Side-chain swaps in a nanobody designed against HPr

The target is the bacterial phosphocarrier protein HPr: MKQFTYTITDPVGIHARPAGVLAKQAKALDSTVTIAKADGKSAAATKLMALMGLGIKQGDTVTVTVEGGNEETNAAAMEKFFKDNL

The starting nanobody, numbered sequentially along the chain: EVQLLESGGGEVQPGGSLRLSCAASGFSFRDNVLSWYRQAPGKQREWVSVIDEEGDTVYAESVKGRFTISRDNAKNTLYLQMSSLRAEDTAVYYCTSLPLPDDGILKPVEYWGQGTLVTVKP

This is the structural model for those sequences.
Amino acid sequence: MKQFTYTITDPVGIHARPAGVLAKQAKALDSTVTIAKADGKSAAATKLMALMGLGIKQGDTVTVTVEGGNEETNAAAMEKFFKDNL
Amino acid sequence: EVQLLESGGGEVQPGGSLRLSCAASGFSFRDNVLSWYRQAPGKQREWVSVIDEEGDTVYAESVKGRFTISRDNAKNTLYLQMSSLRAEDTAVYYCTSLPLPDDGILKPVEYWGQGTLVTVKP
Repeated sequence: MKQFTYTITDPVGIHARPAGVLAKQAKALDSTVTIAKADGKSAAATKLMALMGLGIKQGDTVTVTVEGGNEETNAAAMEKFFKDNL
Repeated sequence: EVQLLESGGGEVQPGGSLRLSCAASGFSFRDNVLSWYRQAPGKQREWVSVIDEEGDTVYAESVKGRFTISRDNAKNTLYLQMSSLRAEDTAVYYCTSLPLPDDGILKPVEYWGQGTLVTVKP
């Protein structure tokens, strides 16, 4: 299991465009990627509707958990995704 | 000349109801994921609800049980039925549209309307 935190900088938060790109990238990985809010609510990164339902805004800090497969490489890829898109 | 135009906003008493509409021109809603957002004065824009191309819906906890999102693909229109309105629901409401076809996300264009104001009098 690999895990990192990230504070969202996008002015609209995790809206449909970045959520859709995240879901596509997560589907290509051999790891399970989970996005959790500070309040403990979470969603699989592959599930666009569930991701949007978290209601993540600018300034929110999320915990990203990467389990299974190539965890190290996939966690690094996910952290780069967040820095480049969110 | 792609446009989204929200309408139906206005003033309402607490406990009242409004129905917002979002009409699309220049493209079809049929295969799009559709959403409502809102922004109160001085606050961040926040997600309200989403409906996918198959009609499945998700709501923010703050509106669950009071708001209903729906779509009419034949009229190319998204709706938000708001009931049991409270002062906290006062905001500019925005509709959004994102194509999300089965074959992946190759077109990262997300369309936004200019918003319609809803005022719930205290």

All structures and changes in binding described here were predicted by computation, not measured.

1. The model suggested that I105Q left affinity for HPr about where it was. Ile105, in the nanobody's CDR3, only grazed HPr Lys24, and glutamine did the same. A position this peripheral probably had little preference between hydrophobic and polar side chains. The starting design stayed as the baseline.

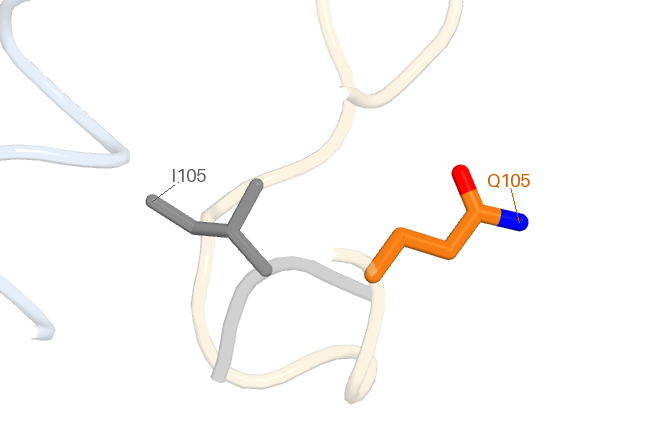
I105Q with the old binder laid onto the new pose, the old side chain gray and the new one orange; target residues, blue in close-ups, are too distant to appear here. Dashes in these pictures mark polar contacts in a single prediction; the text counts only contacts that most of the models share.

2. For the S35G/D52F/L98Y variant, the predicted strength of binding shrank sharply. In the baseline, CDR1 Ser35 brushed HPr Met52, CDR2 Asp52 rested on HPr Met49, and CDR3 Leu98 lay against HPr's helical Ala16 and Arg17. The variant could not be placed reliably on the target. Two new aromatic rings may have crowded the interface, but no single swap could be blamed, and none was kept.

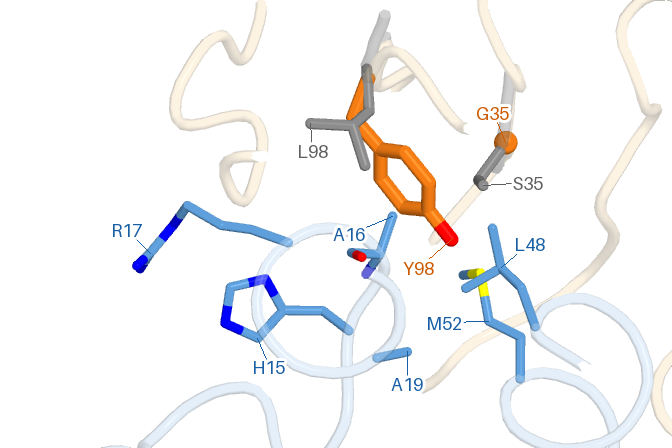
L98Y and S35G, with the variant laid onto the earlier pose, near HPr His15, Ala16, Arg17, Leu48 and Met52.

3. Next to the baseline, the I51F variant was predicted to bind worse. Ile51 in CDR2 had only a marginal contact with HPr Met49, and phenylalanine had no consistent one. So small a loss hardly explained the result; the larger ring may have disturbed the neighboring nanobody residues Val50 and Asp52, which both leaned on that methionine. Isoleucine stayed.

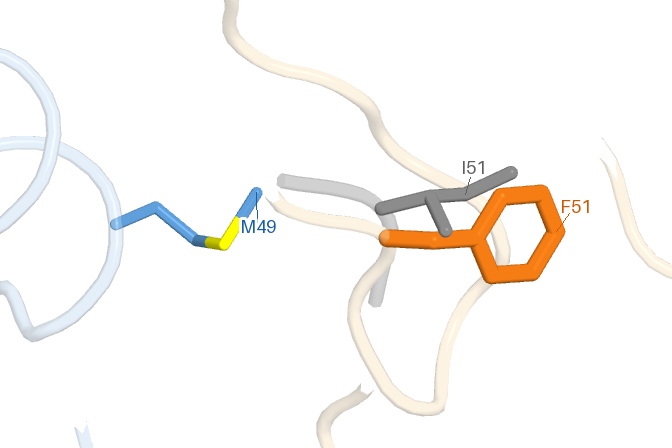
I51F beside HPr Met49.

4. V33P, in CDR1, strongly disfavored modelled binding. Val33 had made a hydrophobic contact with Leu48 on an HPr helix, and with proline no dependable complex emerged. Proline removes a backbone NH and restricts backbone geometry, so it may have distorted the loop as well as changing that contact. The swap was dropped.

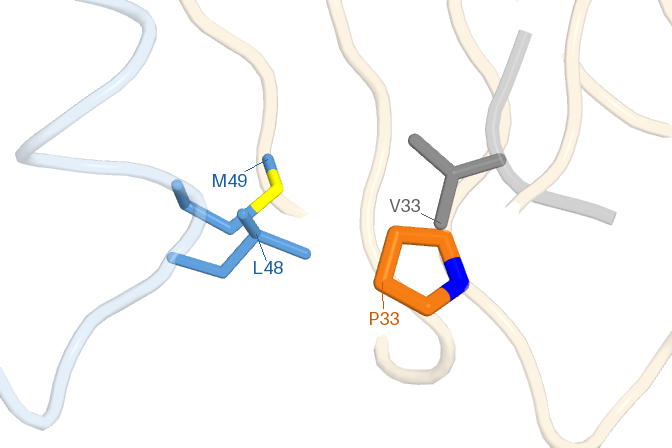
V33P with HPr Leu48 and Met49.

5. What D52N did, basically, was boost predicted binding. This CDR2 residue sat against HPr Met49 both before and after, so the contacts alone did not account for the gain. Asparagine has nearly the shape of aspartate without the charge, which plausibly made it cheaper to shield from water beside a methionine. D52N entered the baseline.

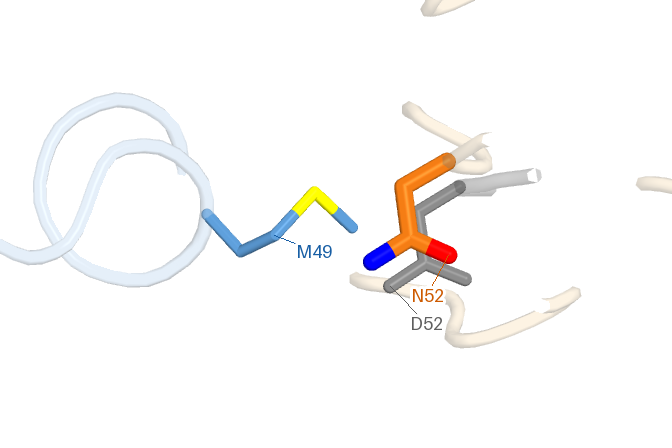
D52N next to HPr Met49.

6. The model suggested that N52V/L98W/E110D left affinity far lower than before. Nanobody Asn52 had contacted HPr Met49, and Leu98 had covered HPr Ala16 and Arg17. Glu110 in CDR3 had nestled against HPr residues 15 to 17, hydrogen bonding to the target's His15 and Ala16 backbone. The variant gave no trustworthy pose. Aspartate may have been too short for those bonds, though the other swaps could also have contributed. The baseline stood.

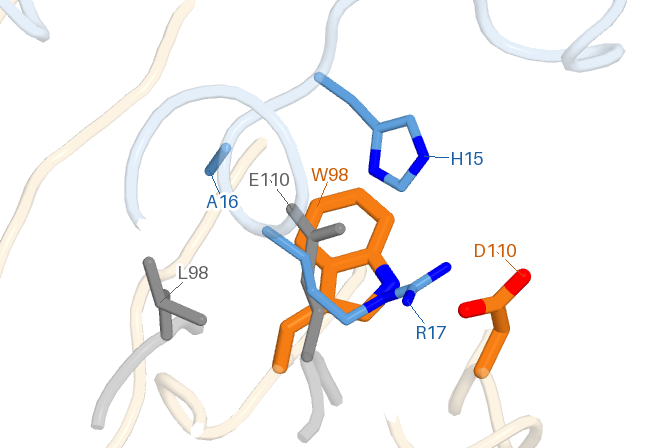
L98W and E110D with HPr His15, Ala16 and Arg17.

7. For S35R/V50I/V58I, computed binding strength fell steeply. All three positions had faced HPr's methionine patch: Ser35 skimmed the target's Met52, CDR2 Val50 pressed on its Met49 and Met52, and CDR2 Val58 met its Met49. No credible arrangement was found afterward. A long, charged arginine and two enlarged side chains may have overfilled this hydrophobic area, and the set was discarded.

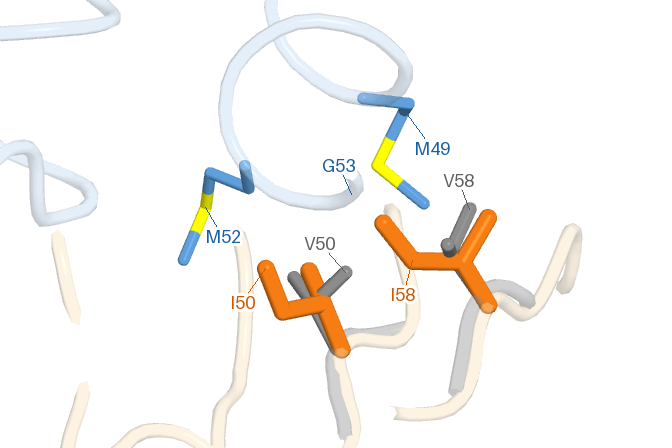
V58I and V50I, with the variant laid onto the earlier pose, near HPr Met49, Met52 and Gly53.

8. Compared with the baseline, L98F/G104D/P108D was predicted to bind better. Within CDR3, Phe98 kept leucine's contacts with HPr Ala16 and Arg17. Asp104 just reached HPr Lys24, where glycine had made no lasting contact, and Asp108 replaced proline's glancing touch on HPr Arg17 with a backbone hydrogen bond. A salt bridge from framework Glu46 to HPr Lys57, also seen in the starting design, reappeared. Acidic groups near basic target residues and a broader packing surface could both have helped, but their shares were not separated. All three swaps were carried forward.

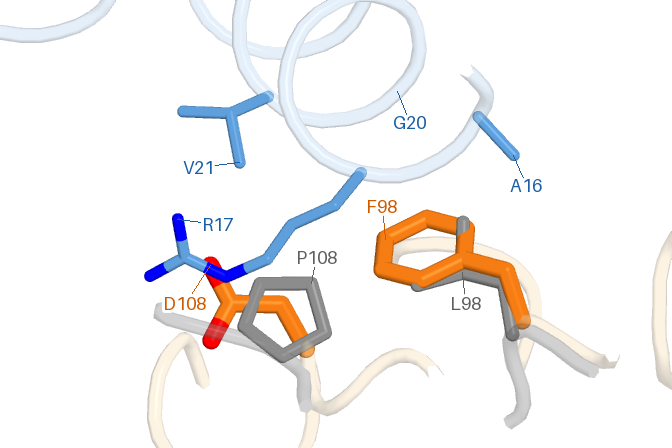
L98F and P108D with HPr Ala16, Arg17, Gly20 and Val21.

9. T57I/D104S/D108L had a roughly neutral influence on predicted binding. CDR2 position 57 stayed at the fringe of HPr Met49, and Ser104 lost the faint contact with HPr Lys24. Leu108 gave up the hydrogen bond and only brushed HPr Arg17 and Val21. Neither aspartate therefore seemed essential, although the added hydrophobic groups might have offset a loss. The baseline was unchanged.

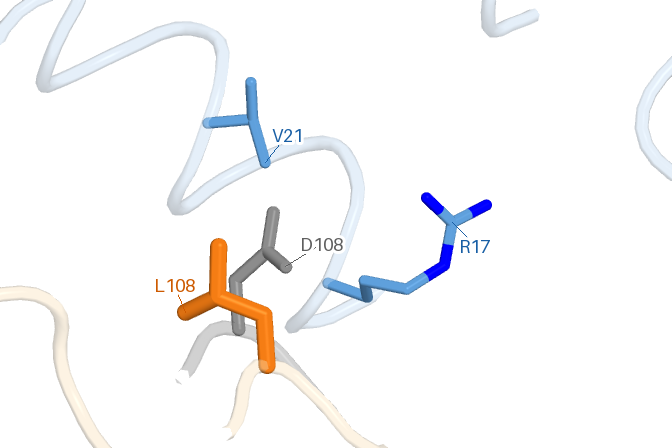
D108L beside HPr Arg17 and Val21.

10. What N52D/F98L/P99Y did, in the model, was leave binding about as it was. Nanobody Asp52 still met HPr Met49, Leu98 still met HPr Ala16 and Arg17, and CDR3 position 99 had no regular partner either way. Elsewhere, framework Tyr37 gained contact with HPr His15 and a hydrogen bond to the target's Ala16 backbone, while Glu110 lost the equivalent interactions. Framework Arg45 took over from Trp112 against HPr Val12. This rearrangement may have compensated for undoing two earlier swaps, so their value probably depended on context. The variant was not adopted.

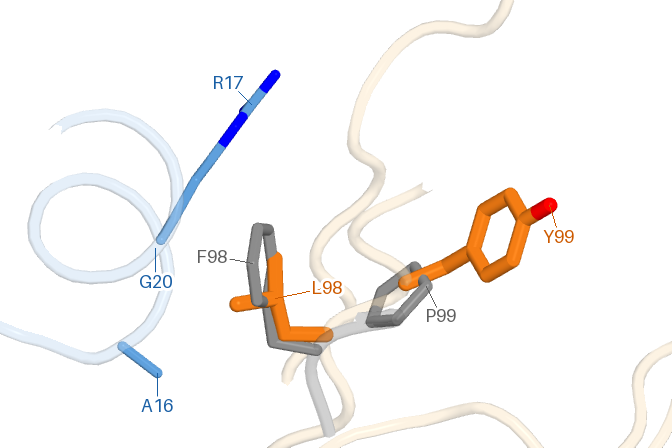
F98L and P99Y with HPr Ala16, Arg17 and Gly20.

11. The model suggested that D56V/D104K/E110Y left affinity much lower. CDR2 Asp56 and CDR3 Asp104 had been only lightly engaged, with HPr Met49 and Lys24 respectively, whereas Glu110 had hydrogen bonded to HPr His15 and the Ala16 backbone. The variant had no reliable pose to inspect. Losing a carboxylate suited to those partners was the likeliest cause, though a lysine near HPr Lys24 could have added repulsion. None of the swaps was retained.

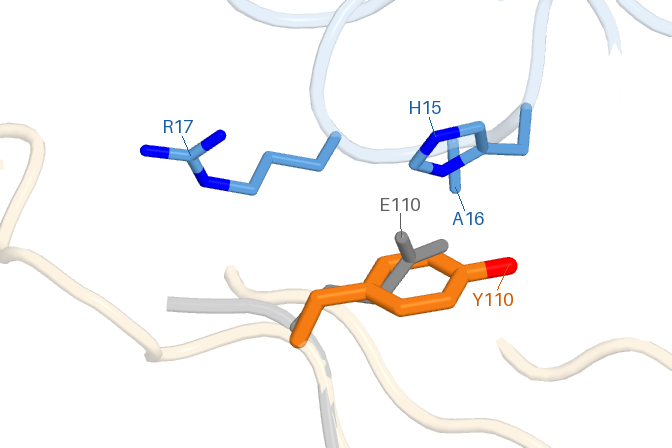
E110Y with HPr His15, Ala16 and Arg17.

12. For N52R/F98W/D102W, the expected strength of binding shrank. Nanobody Arg52 remained against HPr Met49, and Trp98 added HPr Gly20 to phenylalanine's contacts. In CDR3, Trp102 lay on HPr Gly20 and Lys24, replacing aspartate's backbone hydrogen bond to that lysine. Meanwhile, nanobody Val33 came off HPr Leu48. The extra bulk may have bought contact with one helix at the expense of the other. The baseline was kept.

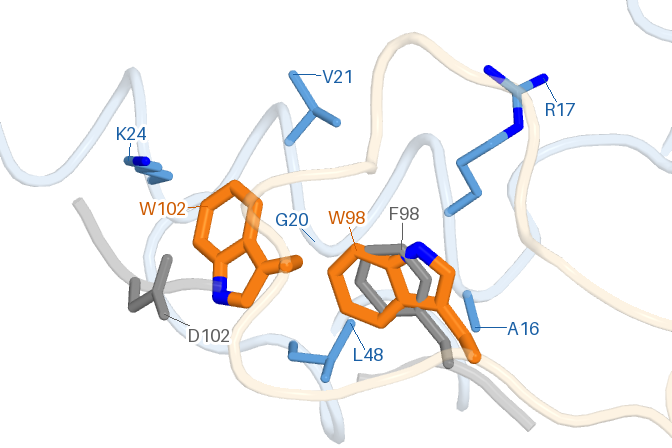
F98W and D102W with HPr Ala16, Arg17, Gly20, Val21, Lys24 and Leu48.

13. Next to the baseline, V50I/I51W/P101T was predicted to bind far worse. Nanobody Ile50 still reached HPr Met49 and Met52, but Trp51 lost isoleucine's slight touch on the former, and framework Trp47 no longer rested on the latter. In CDR3, Pro101 had sat against HPr Gly20 and Lys24, while threonine only grazed the lysine. Crowding in CDR2 and a looser CDR3 were both plausible causes. The set was dropped.

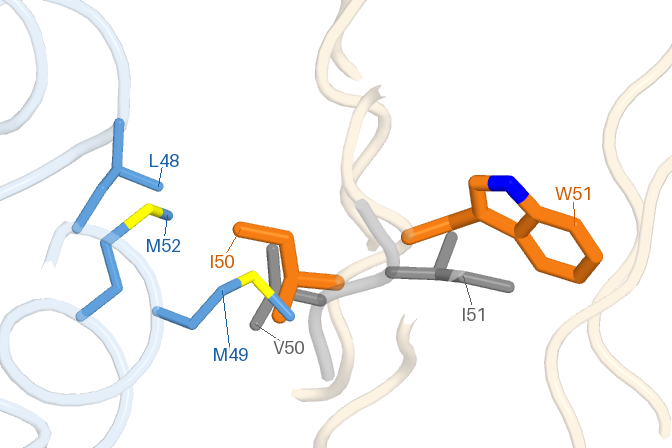
V50I and I51W with HPr Leu48, Met49 and Met52.

14. K107P, in CDR3, had an essentially neutral influence on computed binding. Lys107 had no persistent target contact, and proline came just within reach of HPr Arg17 and Val21. The salt bridge between nanobody Glu46 and HPr Lys57 disappeared, suggesting that it was not a major anchor. Lysine stayed in the baseline.

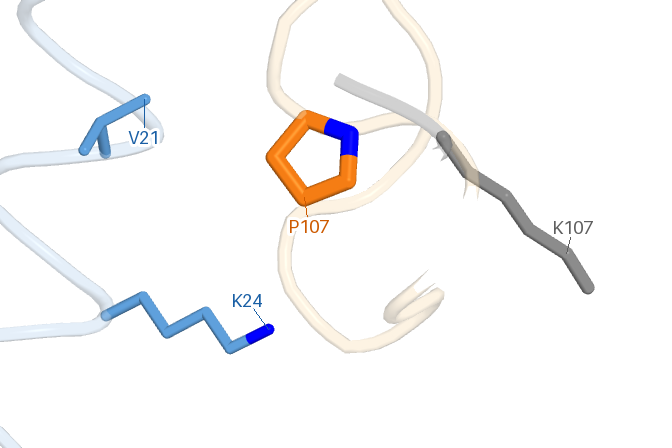
K107P, with the old binder laid onto the new pose, near HPr Val21 and Lys24.

15. What S35R/D102N/D103S did was greatly reduce predicted binding. Nanobody Ser35 had been at the edge of HPr Met52, and CDR3 Asp102 and Asp103 had each formed a backbone hydrogen bond with HPr Lys24. The variant's placement was too uncertain to read. Arginine may not have fitted at position 35, as in variant 7, and removing the acids may have weakened attraction to the lysine. Neither effect was tested alone, and the baseline stood.

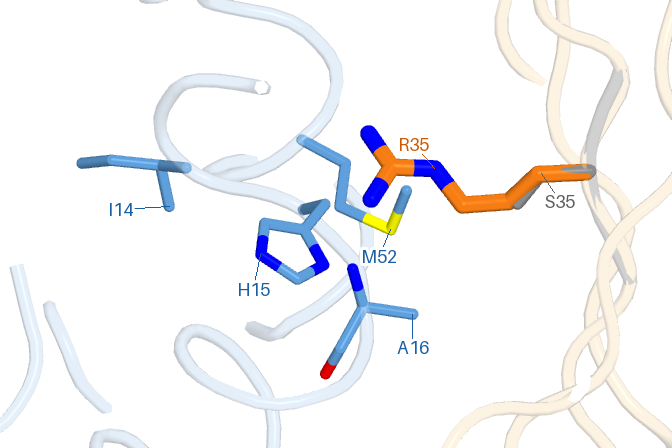
S35R, with the variant laid onto the earlier pose, near HPr Ile14, His15, Ala16 and Met52.

16. The model suggested that F29I/P99R/I105G left affinity higher than before. Neither CDR1 position 29 nor CDR3 positions 99 and 105 held a stable target contact, before or after. The gains appeared elsewhere, with nanobody Tyr37 settling against HPr His15 and nanobody Leu100 against HPr Gly20. Removing a proline and adding a glycine may have let CDR3 seat differently, although no individual swap could be credited. All three joined the baseline.

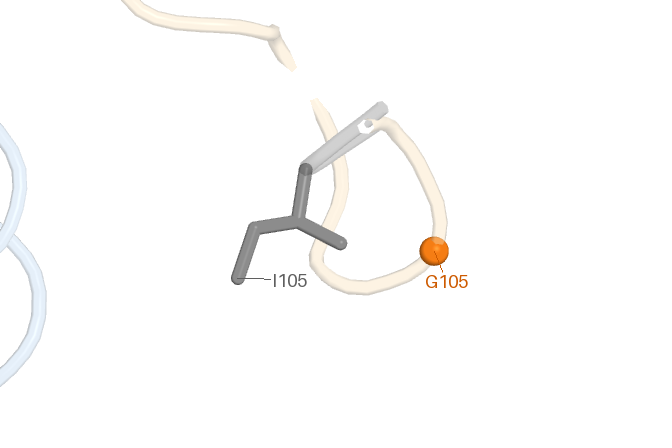
I105G with the old binder laid onto the new pose and no target residue near enough to be drawn.

The best design overall was variant 16, carrying F29I/D52N/L98F/P99R/G104D/I105G/P108D. It was predicted to bind far better than the starting nanobody, with moderate confidence in the modelled interface.

Its sequence: EVQLLESGGGEVQPGGSLRLSCAASGFSIRDNVLSWYRQAPGKQREWVSVINEEGDTVYAESVKGRFTISRDNAKNTLYLQMSSLRAEDTAVYYCTSFRLPDDDGLKDVEYWGQGTLVTVKP

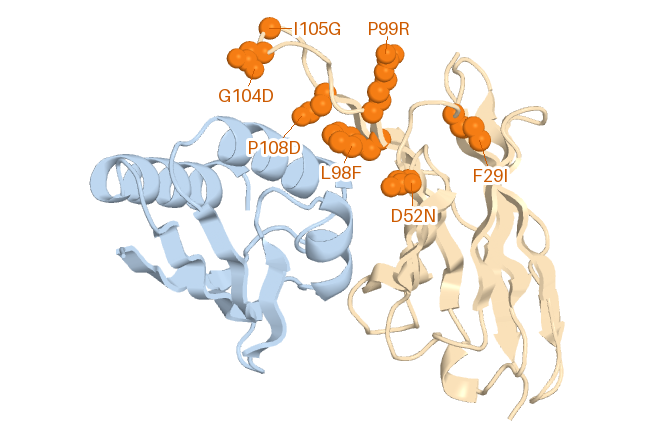
The whole final complex, with HPr pale blue, the nanobody pale orange and side chains that differ from the start shown as orange spheres.

The predictions favored a binder that covered HPr's hydrophobic Leu48, Met49 and Met52 with compact valines at nanobody positions 33, 50 and 58, backed by Trp47. Neutral asparagine at nanobody position 52 improved on aspartate as a lone swap, though aspartate was tolerated in another combination.

Around HPr His15, Ala16 and Arg17, the predictions favored hydrogen bonds from nanobody Glu110 and a hydrophobic phenylalanine or leucine at 98, with framework Tyr37 and Trp112 covering the target's Val12. In the final CDR3, Leu100 met HPr Gly20, Pro101 made a backbone hydrogen bond to HPr Lys24, and Asp108 formed a salt bridge with HPr Arg17, although that aspartate had earlier appeared replaceable.

The clearest things to avoid were proline at nanobody position 33 and phenylalanine at 51, each of which lowered predicted binding alone. Arginine at 35, isoleucine at 50, tryptophan or tyrosine at 98, and replacements of Glu110 or residues 101 to 103 occurred only in unfavorable combinations, so those warnings were less certain.